User: The target is a transcriptional regulatory protein from Bradyrhizobium.

Target sequence: MENLTSACDGDCDCSPDPALLADFKRAIHALGGKWKLEILFALMNGAVRFGALRRSIGGITQHMLTTQLRELEQDGLVSRTVFAEKPLRVEYELTDAAYGLLPAFKEILSWSRLYGAARLVASHQA

Starting minibinder: SSESLELAAVLAILLMARAESPEEARRKFRARTRAVKRLAGKKEEGEARELIGLMREVYRAVERELQ

In silico complex, binder last:
Amino acid sequence: MENLTSACDGDCDCSPDPALLADFKRAIHALGGKWKLEILFALMNGAVRFGALRRSIGGITQHMLTTQLRELEQDGLVSRTVFAEKPLRVEYELTDAAYGLLPAFKEILSWSRLYGAARLVASHQA
Amino acid sequence: SSESLELAAVLAILLMARAESPEEARRKFRARTRAVKRLAGKKEEGEARELIGLMREVYRAVERELQ
């Protein structure tokens, strides 16, 4: 299959390119999980060392932060730089791709404000 | 930059929306507001103020839902 298709609109044998499906799964995965958005926010002020990043995100374990950063790096949202020092210094930083998520986030907020009002005003205080 | 401010504000909103207590929501709102202010340059103060206003609207909605 040489053509990339993500959906049938009535004129195709829709066999998605495995690479396209993998890319779509990565996009969905990159925004999911308990810690991904916390990490992105913690990197808004520039490159941060692992230890400082862990301390700024309350409740995250070293193992979880390592796993989440690896996934974010694999998805192209975070870059990892190793400085040849003693002791070894590693820093993490948002990529241009992370900033490229801004339009998608803005559309999610617009959607929520337009169609989510009933949920936000649900009164269950009684 | 303006792009950085907008991304920070949006991330702050998404993170506050996941708060599980009024105290957590308030803490996150305060911390995120400080971060947005630090990111803003002189020429971005007006935009930062508008974005913080939006963040405050969400924070208050979250606080009401949780109380």
């Amino acid at each position: 299959m040489e053509n990339l298709t993500s959906a049938c609109d009535g004129d195709c044998d829709c066999s998605p390119d495995p690479a396209l499906l993998a890319d779509f799964k990565r996009a969905i995965h990159a925004l999911g999980g308990k810690w991904k958005l916390e990490i992105l926010f913690a990197l808004m002020n520039g490159a941060v060392r692992f230890g400082a990043l862990r301390r700024s995100i309350g409740g995250i374990t070293q193992h979880m932060l390592t796993t989440q950063l690896r996934e974010l790096e694999q998805d192209g949202l975070v870059s990892r730089t190793v400085f040849a020092e003693k002791p070894l210094r590693v820093e993490y930083e948002l990529t241009d791709a992370a900033y490229g998520l801004l339009p998608a986030f803005k559309e999610i907020l617009s959607w929520s404000r337009l169609y989510g009002a009933a949920r936000l005003v649900a009164s269950h205080q009684a | 930059s303006s792009e950085s401010l907008e991304l920070a504000a949006v991330l702050a909103i998404l993170l506050m929306a996941r708060a599980e207590s009024p105290e957590e929501a308030r803490r996150k709102f305060r911390a995120r507001t400080r971060a947005v202010k630090r990111l803003a340059g002189k020429k971005e103060e007006g935009e930062a103020r508008e974005l913080i206003g939006l963040m405050r609207e969400v924070y208050r909605a979250v606080e009401r839902e949780l109380q």

Every structure and effect on binding discussed here is a prediction model's presumably reasonable guess, not a measurement.

What does K28R do in the binder's second helix?

Expert: K28 forms a salt bridge with target E38. With arginine there, computed binding goes down, and the binder has no reliable placement. The charge is unchanged, so arginine's longer reach or broader tip may be the difficulty. The starting design remains the baseline.

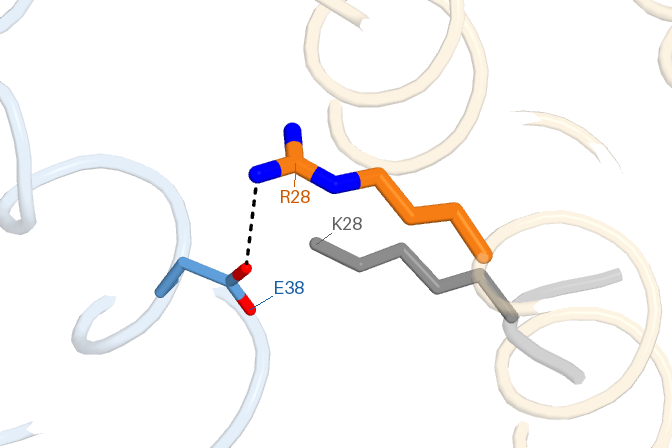
K28R is shown by target E38, with the old side chain gray, the new one orange and target residues blue. The close-ups each come from a single predicted structure, whose polar contacts are dashed; the text counts only contacts that most of the models share.

User: What about L7A, L11F and L15Q together in the first helix?

Expert: These leucines cover a mostly nonpolar patch: L7 touches target M44, Y99 and F105; L11 meets target L40, F41, M44 and F105; and L15 lies against target L37, E38 and F41. The variant is predicted to bind more weakly, and its docking is uncertain. Lost bulk at 7, crowding at 11 or added polarity at 15 could each be responsible.

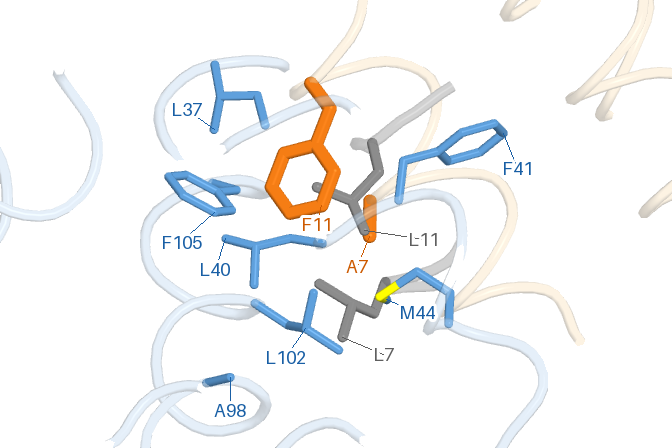
L11F and L7A appear among target residues including L40, F41, M44 and F105.

User: How do R18D, K28H and Q67Y fare?

Expert: R18, in the first helix, hydrogen-bonds to the backbone of target G33 and K34, K28 pairs with target E38, and loop residue Q67 has no steady target contact. The predicted effect is negative, with no clear binding position. Aspartate cannot donate arginine's hydrogen bonds and histidine is mostly uncharged, so these polar links may be lost.

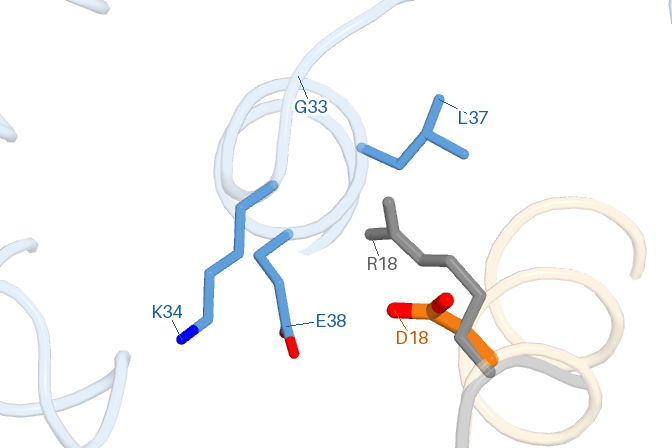
R18D is overlaid on the earlier pose near target G33, K34, L37 and E38.

User: And L11M, R18L and R38S?

Expert: L11 sits among target L40, F41, M44 and F105, and R18 bonds to the target backbone, while the binder's R38, in the second helix, has no lasting partner on the target. The modelled interface deteriorates. No dependable arrangement emerges, though a more flexible side chain at 11 or missing hydrogen bonds at 18 are plausible causes.

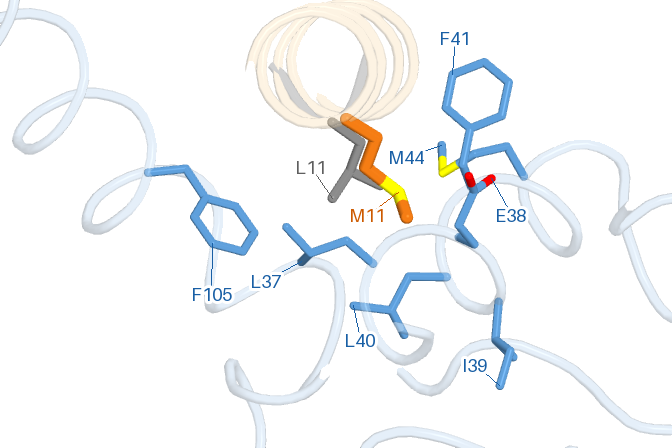
L11M is superimposed on the earlier pose beside target L40, F41, M44 and F105.

User: What happens with E3W, near the start of the first helix?

Expert: E3 rests against target L102. Computed binding goes down with this replacement. The binder's position is too uncertain to assign new contacts, but tryptophan's large double ring may fit poorly here.

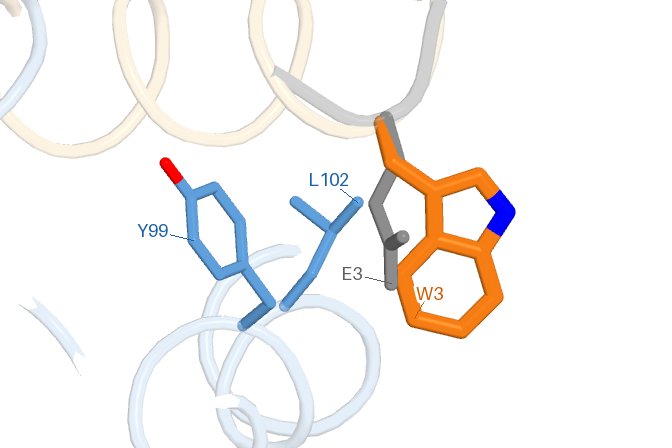
E3W is laid onto the earlier pose next to target Y99 and L102.

User: What does R32Y do in the second helix?

Expert: R32 makes a salt bridge with target E38 and leans on target F41. The modelled interface improves greatly, and this variant becomes the baseline. Y32 gives up the bridge but stays against F41, suggesting that an aromatic ring beside that phenylalanine is worth more than the charge pair.

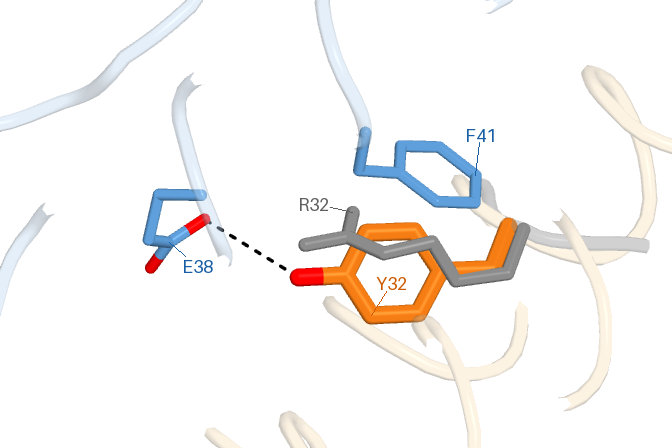
R32Y is shown with target E38 and F41.

User: Suppose that helix takes Y32V, R38D and L39A.

Expert: Y32 contacts target F41, R38 grazes target N45, and L39 covers target M44. This variant is predicted to bind much more weakly and finds no settled position. Valine and alanine probably leave nonpolar target surface uncovered, although the charge reversal at 38 could also contribute.

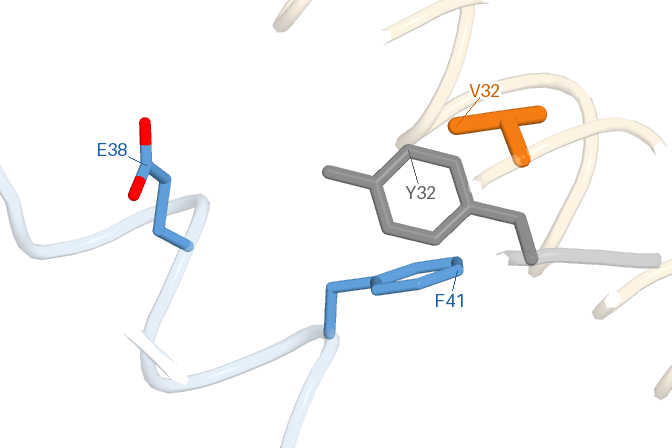
Y32V appears beside target E38 and F41.

User: What about E3Y?

Expert: In this baseline, E3 touches target Y99 and L102. Computed binding is essentially unchanged, so the replacement is not kept. Y3 retains those neighbours and adds a hydrogen bond to the backbone of target Y99. The contacts don't explain why that brings no gain.

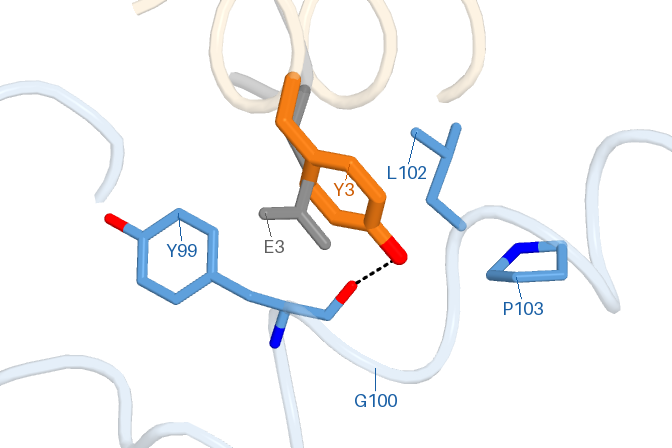
E3Y is drawn with target Y99, G100, L102 and P103.

User: How does the combination of L15I, R18Q, A35G and E45R turn out?

Expert: L15 meets target L37, E38 and F41, while R18 bonds to the backbone of target G33 and K34 and lies along K34. A35, in the second helix, touches target F41, and E45, in the third, makes no consistent target contact.

The predicted effect is positive, and all four replacements enter the baseline. I15 keeps target L37 and E38, Q18 only brushes target G33, K34 and L37, G35 skims target F41, and R45 remains unengaged. Elsewhere, binder A8 and V36 gain contact with target F41, and binder E6 settles against target K106. Removing the methyl group at 35 may let the helices close around F41, but no replacement can be credited alone.

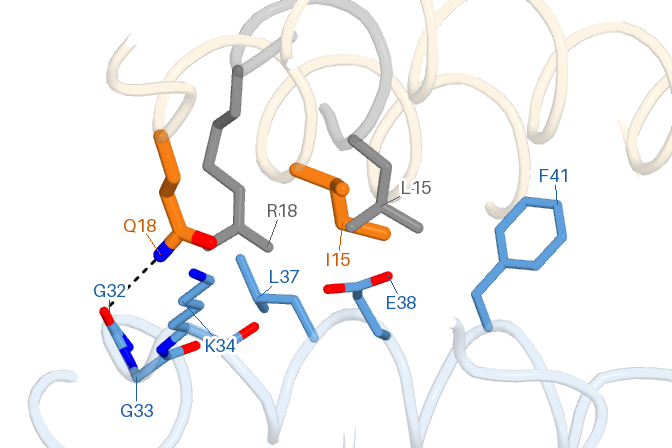
R18Q and L15I are shown near target G33, K34, L37, E38 and F41.

User: What follows from S4Q, V10Y, L11Y and L54V?

Expert: In the first helix, S4 just reaches target M44, V10 contacts target F105, and L11 contacts target L40 and F41. L54, in the third, meets target L109 and R113. The modelled interface deteriorates sharply.

Yet Q4 hydrogen-bonds to the backbone of target M44, Y10 spreads over target L102, F105, K106 and L109, and Y11 adds target M44 and F105. V54 keeps only target R113. Wider contact need not mean better fit: the tyrosines may crowd the interface or bury unpaired hydroxyl groups.

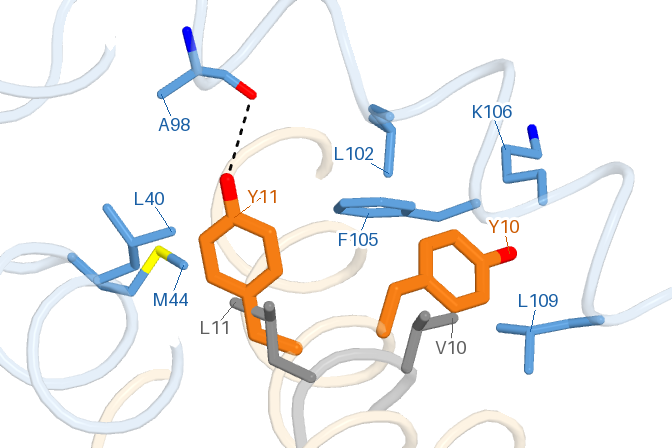
L11Y and V10Y appear with target residues including L40, M44, L102, F105 and L109.

User: And A8G, L11I, I15V and L39V?

Expert: A8, in the first helix, lies against target F41, L11 against target L40 and F41, I15 against target L37 and E38, and L39 against target M44. Computed binding goes down steeply. G8 has only glancing contact with target F41 and M44, while the others keep their partners and I11 adds target L37. Trimming several side chains probably loosens the fit, and glycine and beta-branched residues may also destabilize the helices.

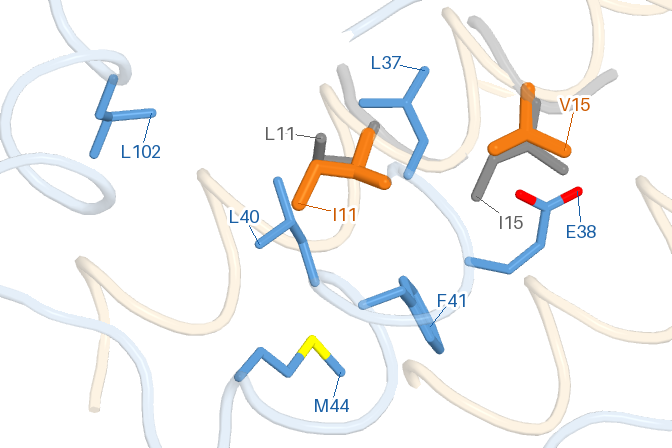
L11I and I15V are drawn among target L37, E38, L40, F41, M44 and L102.

User: What does I15Y do alone?

Expert: I15 rests on target L37 and E38. The predicted effect is strongly negative, leaving no trustworthy docking. Since both leucine and isoleucine are accommodated here, tyrosine's long, rigid ring is probably too large.

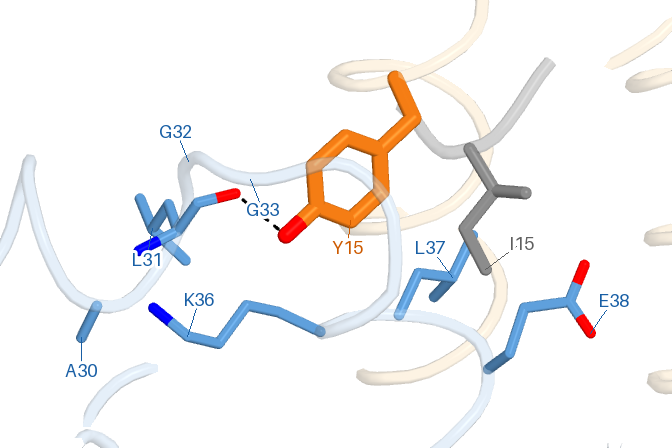
I15Y is shown near target residues including G33, K36, L37 and E38.

User: How about E6Y in the first helix?

Expert: E6 lies along target K106 and forms a salt bridge with it. The modelled interface is about as good as before, and the baseline keeps E6. Y6 still touches K106, so a ring against the lysine's carbon chain may offset the lost charge pair.

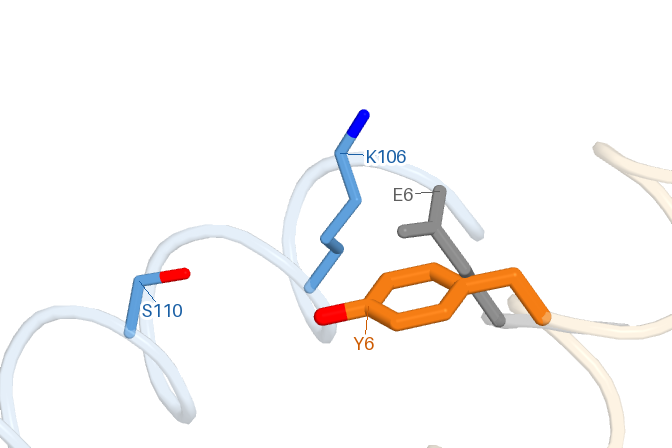
E6Y appears next to target K106 and S110.

User: What happens with L7K, I13E, L14E and L54P?

Expert: Along the first helix, L7 touches target M44 and L102, I13 touches target L109, and L14 touches target L37 and F105. L54 meets target L109 and R113. The variant is predicted to bind far more weakly, with no well-defined bound arrangement. Burying charges against nonpolar surface is likely costly, and proline may disrupt the third helix.

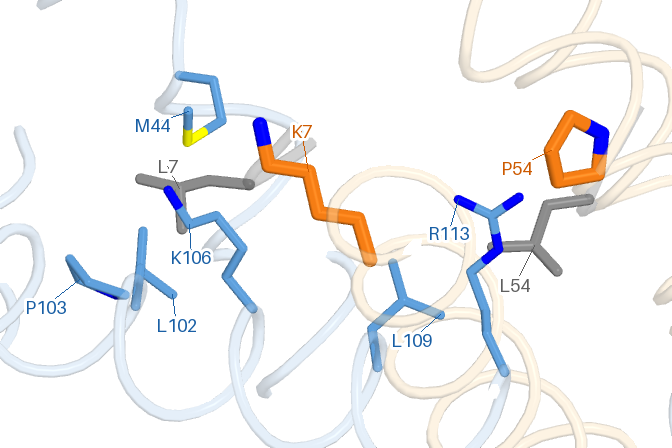
L7K and L54P are overlaid on the earlier pose near target M44, L102, L109 and R113.

User: And L11W, I13Y and R38N?

Expert: L11 contacts target L40 and F41, I13 contacts target L109, and R38 lightly brushes target N45. Computed binding goes down. W11 additionally reaches target L37, M44 and F105, but Y13 and N38 hold no steady contact. Tryptophan may overfill its site, or losing the contact at 13 may matter.

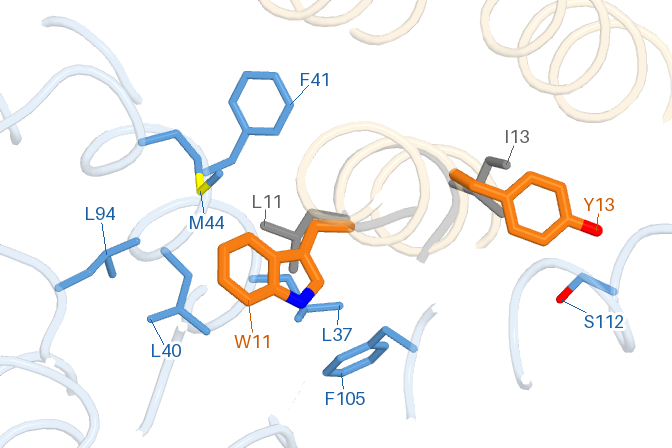
L11W and I13Y are shown with target residues including L37, L40, F41, M44 and F105.

User: What does K28P do?

Expert: K28 pairs with target E38 in the baseline. With proline, the modelled interface deteriorates. Binder P28, I15 and A31 now touch target F41, while binder A8 and V36 lose it, and binder R27 takes over the salt bridge. Proline may distort the second helix into a less favorable fit around F41.

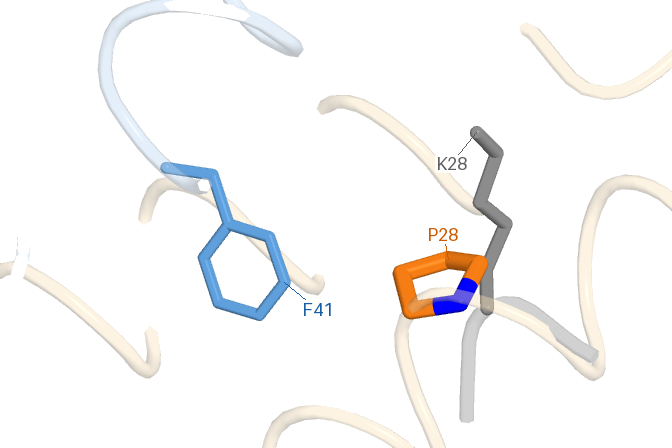
K28P appears by target F41, with the old binder laid onto the new pose.

User: How do E3Y, V10M and L14I fare together?

Expert: E3 has no stable target contact in this baseline, V10 touches target F105, and L14 touches target L37 and F105. The variant is predicted to bind more tightly and becomes the baseline. Y3 lies against target Y99 and L102 and hydrogen-bonds to the Y99 backbone, M10 spans target F105 and L109, and I14 keeps leucine's partners. Binder E6 loses its packing against target K106.

Methionine's flexible reach may help. E3Y alone is neutral on an earlier baseline, but the contributions here cannot be separated.

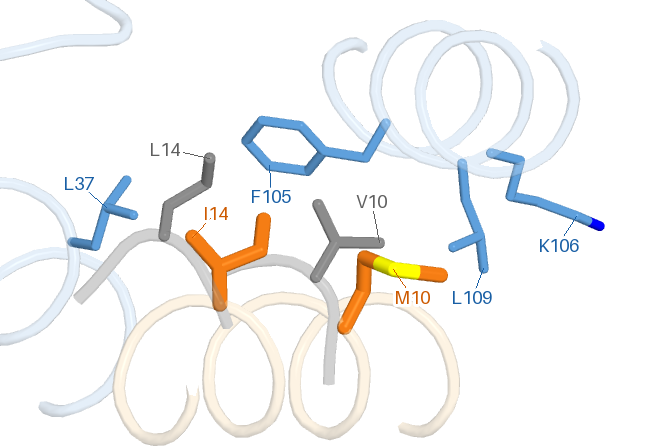
V10M and L14I are drawn with target L37, F105, K106 and L109.

User: What about S4F?

Expert: S4 makes only faint contact with target M44 and Y99. The predicted effect is negative and large, so serine stays. F4 presses against target Y99, and binder K28 regains a salt bridge with target E38. These contacts don't explain the loss, though the ring may interfere with how the helix seats.

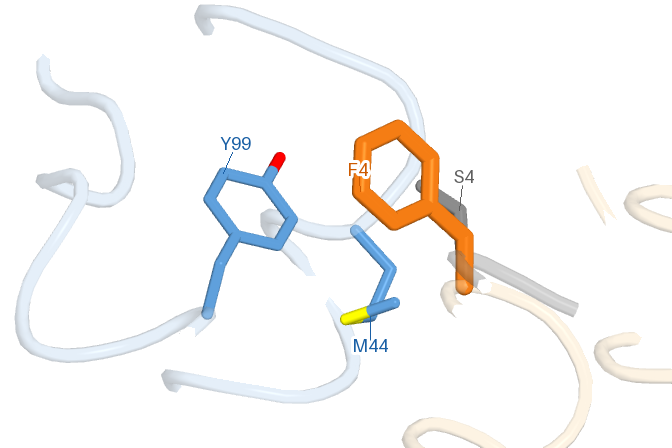
S4F is shown beside target M44 and Y99.

User: Which design comes out best overall?

Expert: It carries E3Y, V10M, L14I, L15I, R18Q, R32Y, A35G and E45R. It is predicted to bind far more tightly than the starting design, and its interface is modelled with confidence.

Final sequence: SSYSLELAAMLAIIIMAQAESPEEARRKFRAYTRGVKRLAGKKERGEARELIGLMREVYRAVERELQ

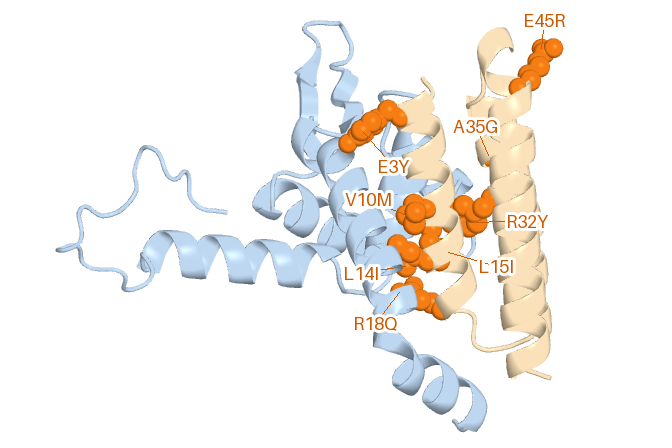
The final complex shows the target in pale blue and the binder in pale orange, with side chains that differ from the start as orange spheres.

User: What does this target want from a binder?

Expert: The predictions favor a closely fitted nonpolar face. On the binder's first helix, medium-sized L7, M10, L11, I14 and I15, with small A8, cover target L37, L40, F41, M44, L102, F105 and L109. From the second helix, Y32 and V36 meet target F41, and L39 meets target M44 and N45. Tyrosine at 32 is the only gain traced to a single replacement. At the edge, binder Y3 contacts target Y99 and L102, and E6 pairs with target K106, though either position tolerates glutamate or tyrosine.

The predictions argue against phenylalanine at binder position 4, tyrosine at 15, tryptophan at 3, and arginine or proline at 28. Less directly, because the evidence comes from combined replacements, they favor keeping leucine at 11, keeping charges off the nonpolar face, and not shortening several of its larger side chains at once.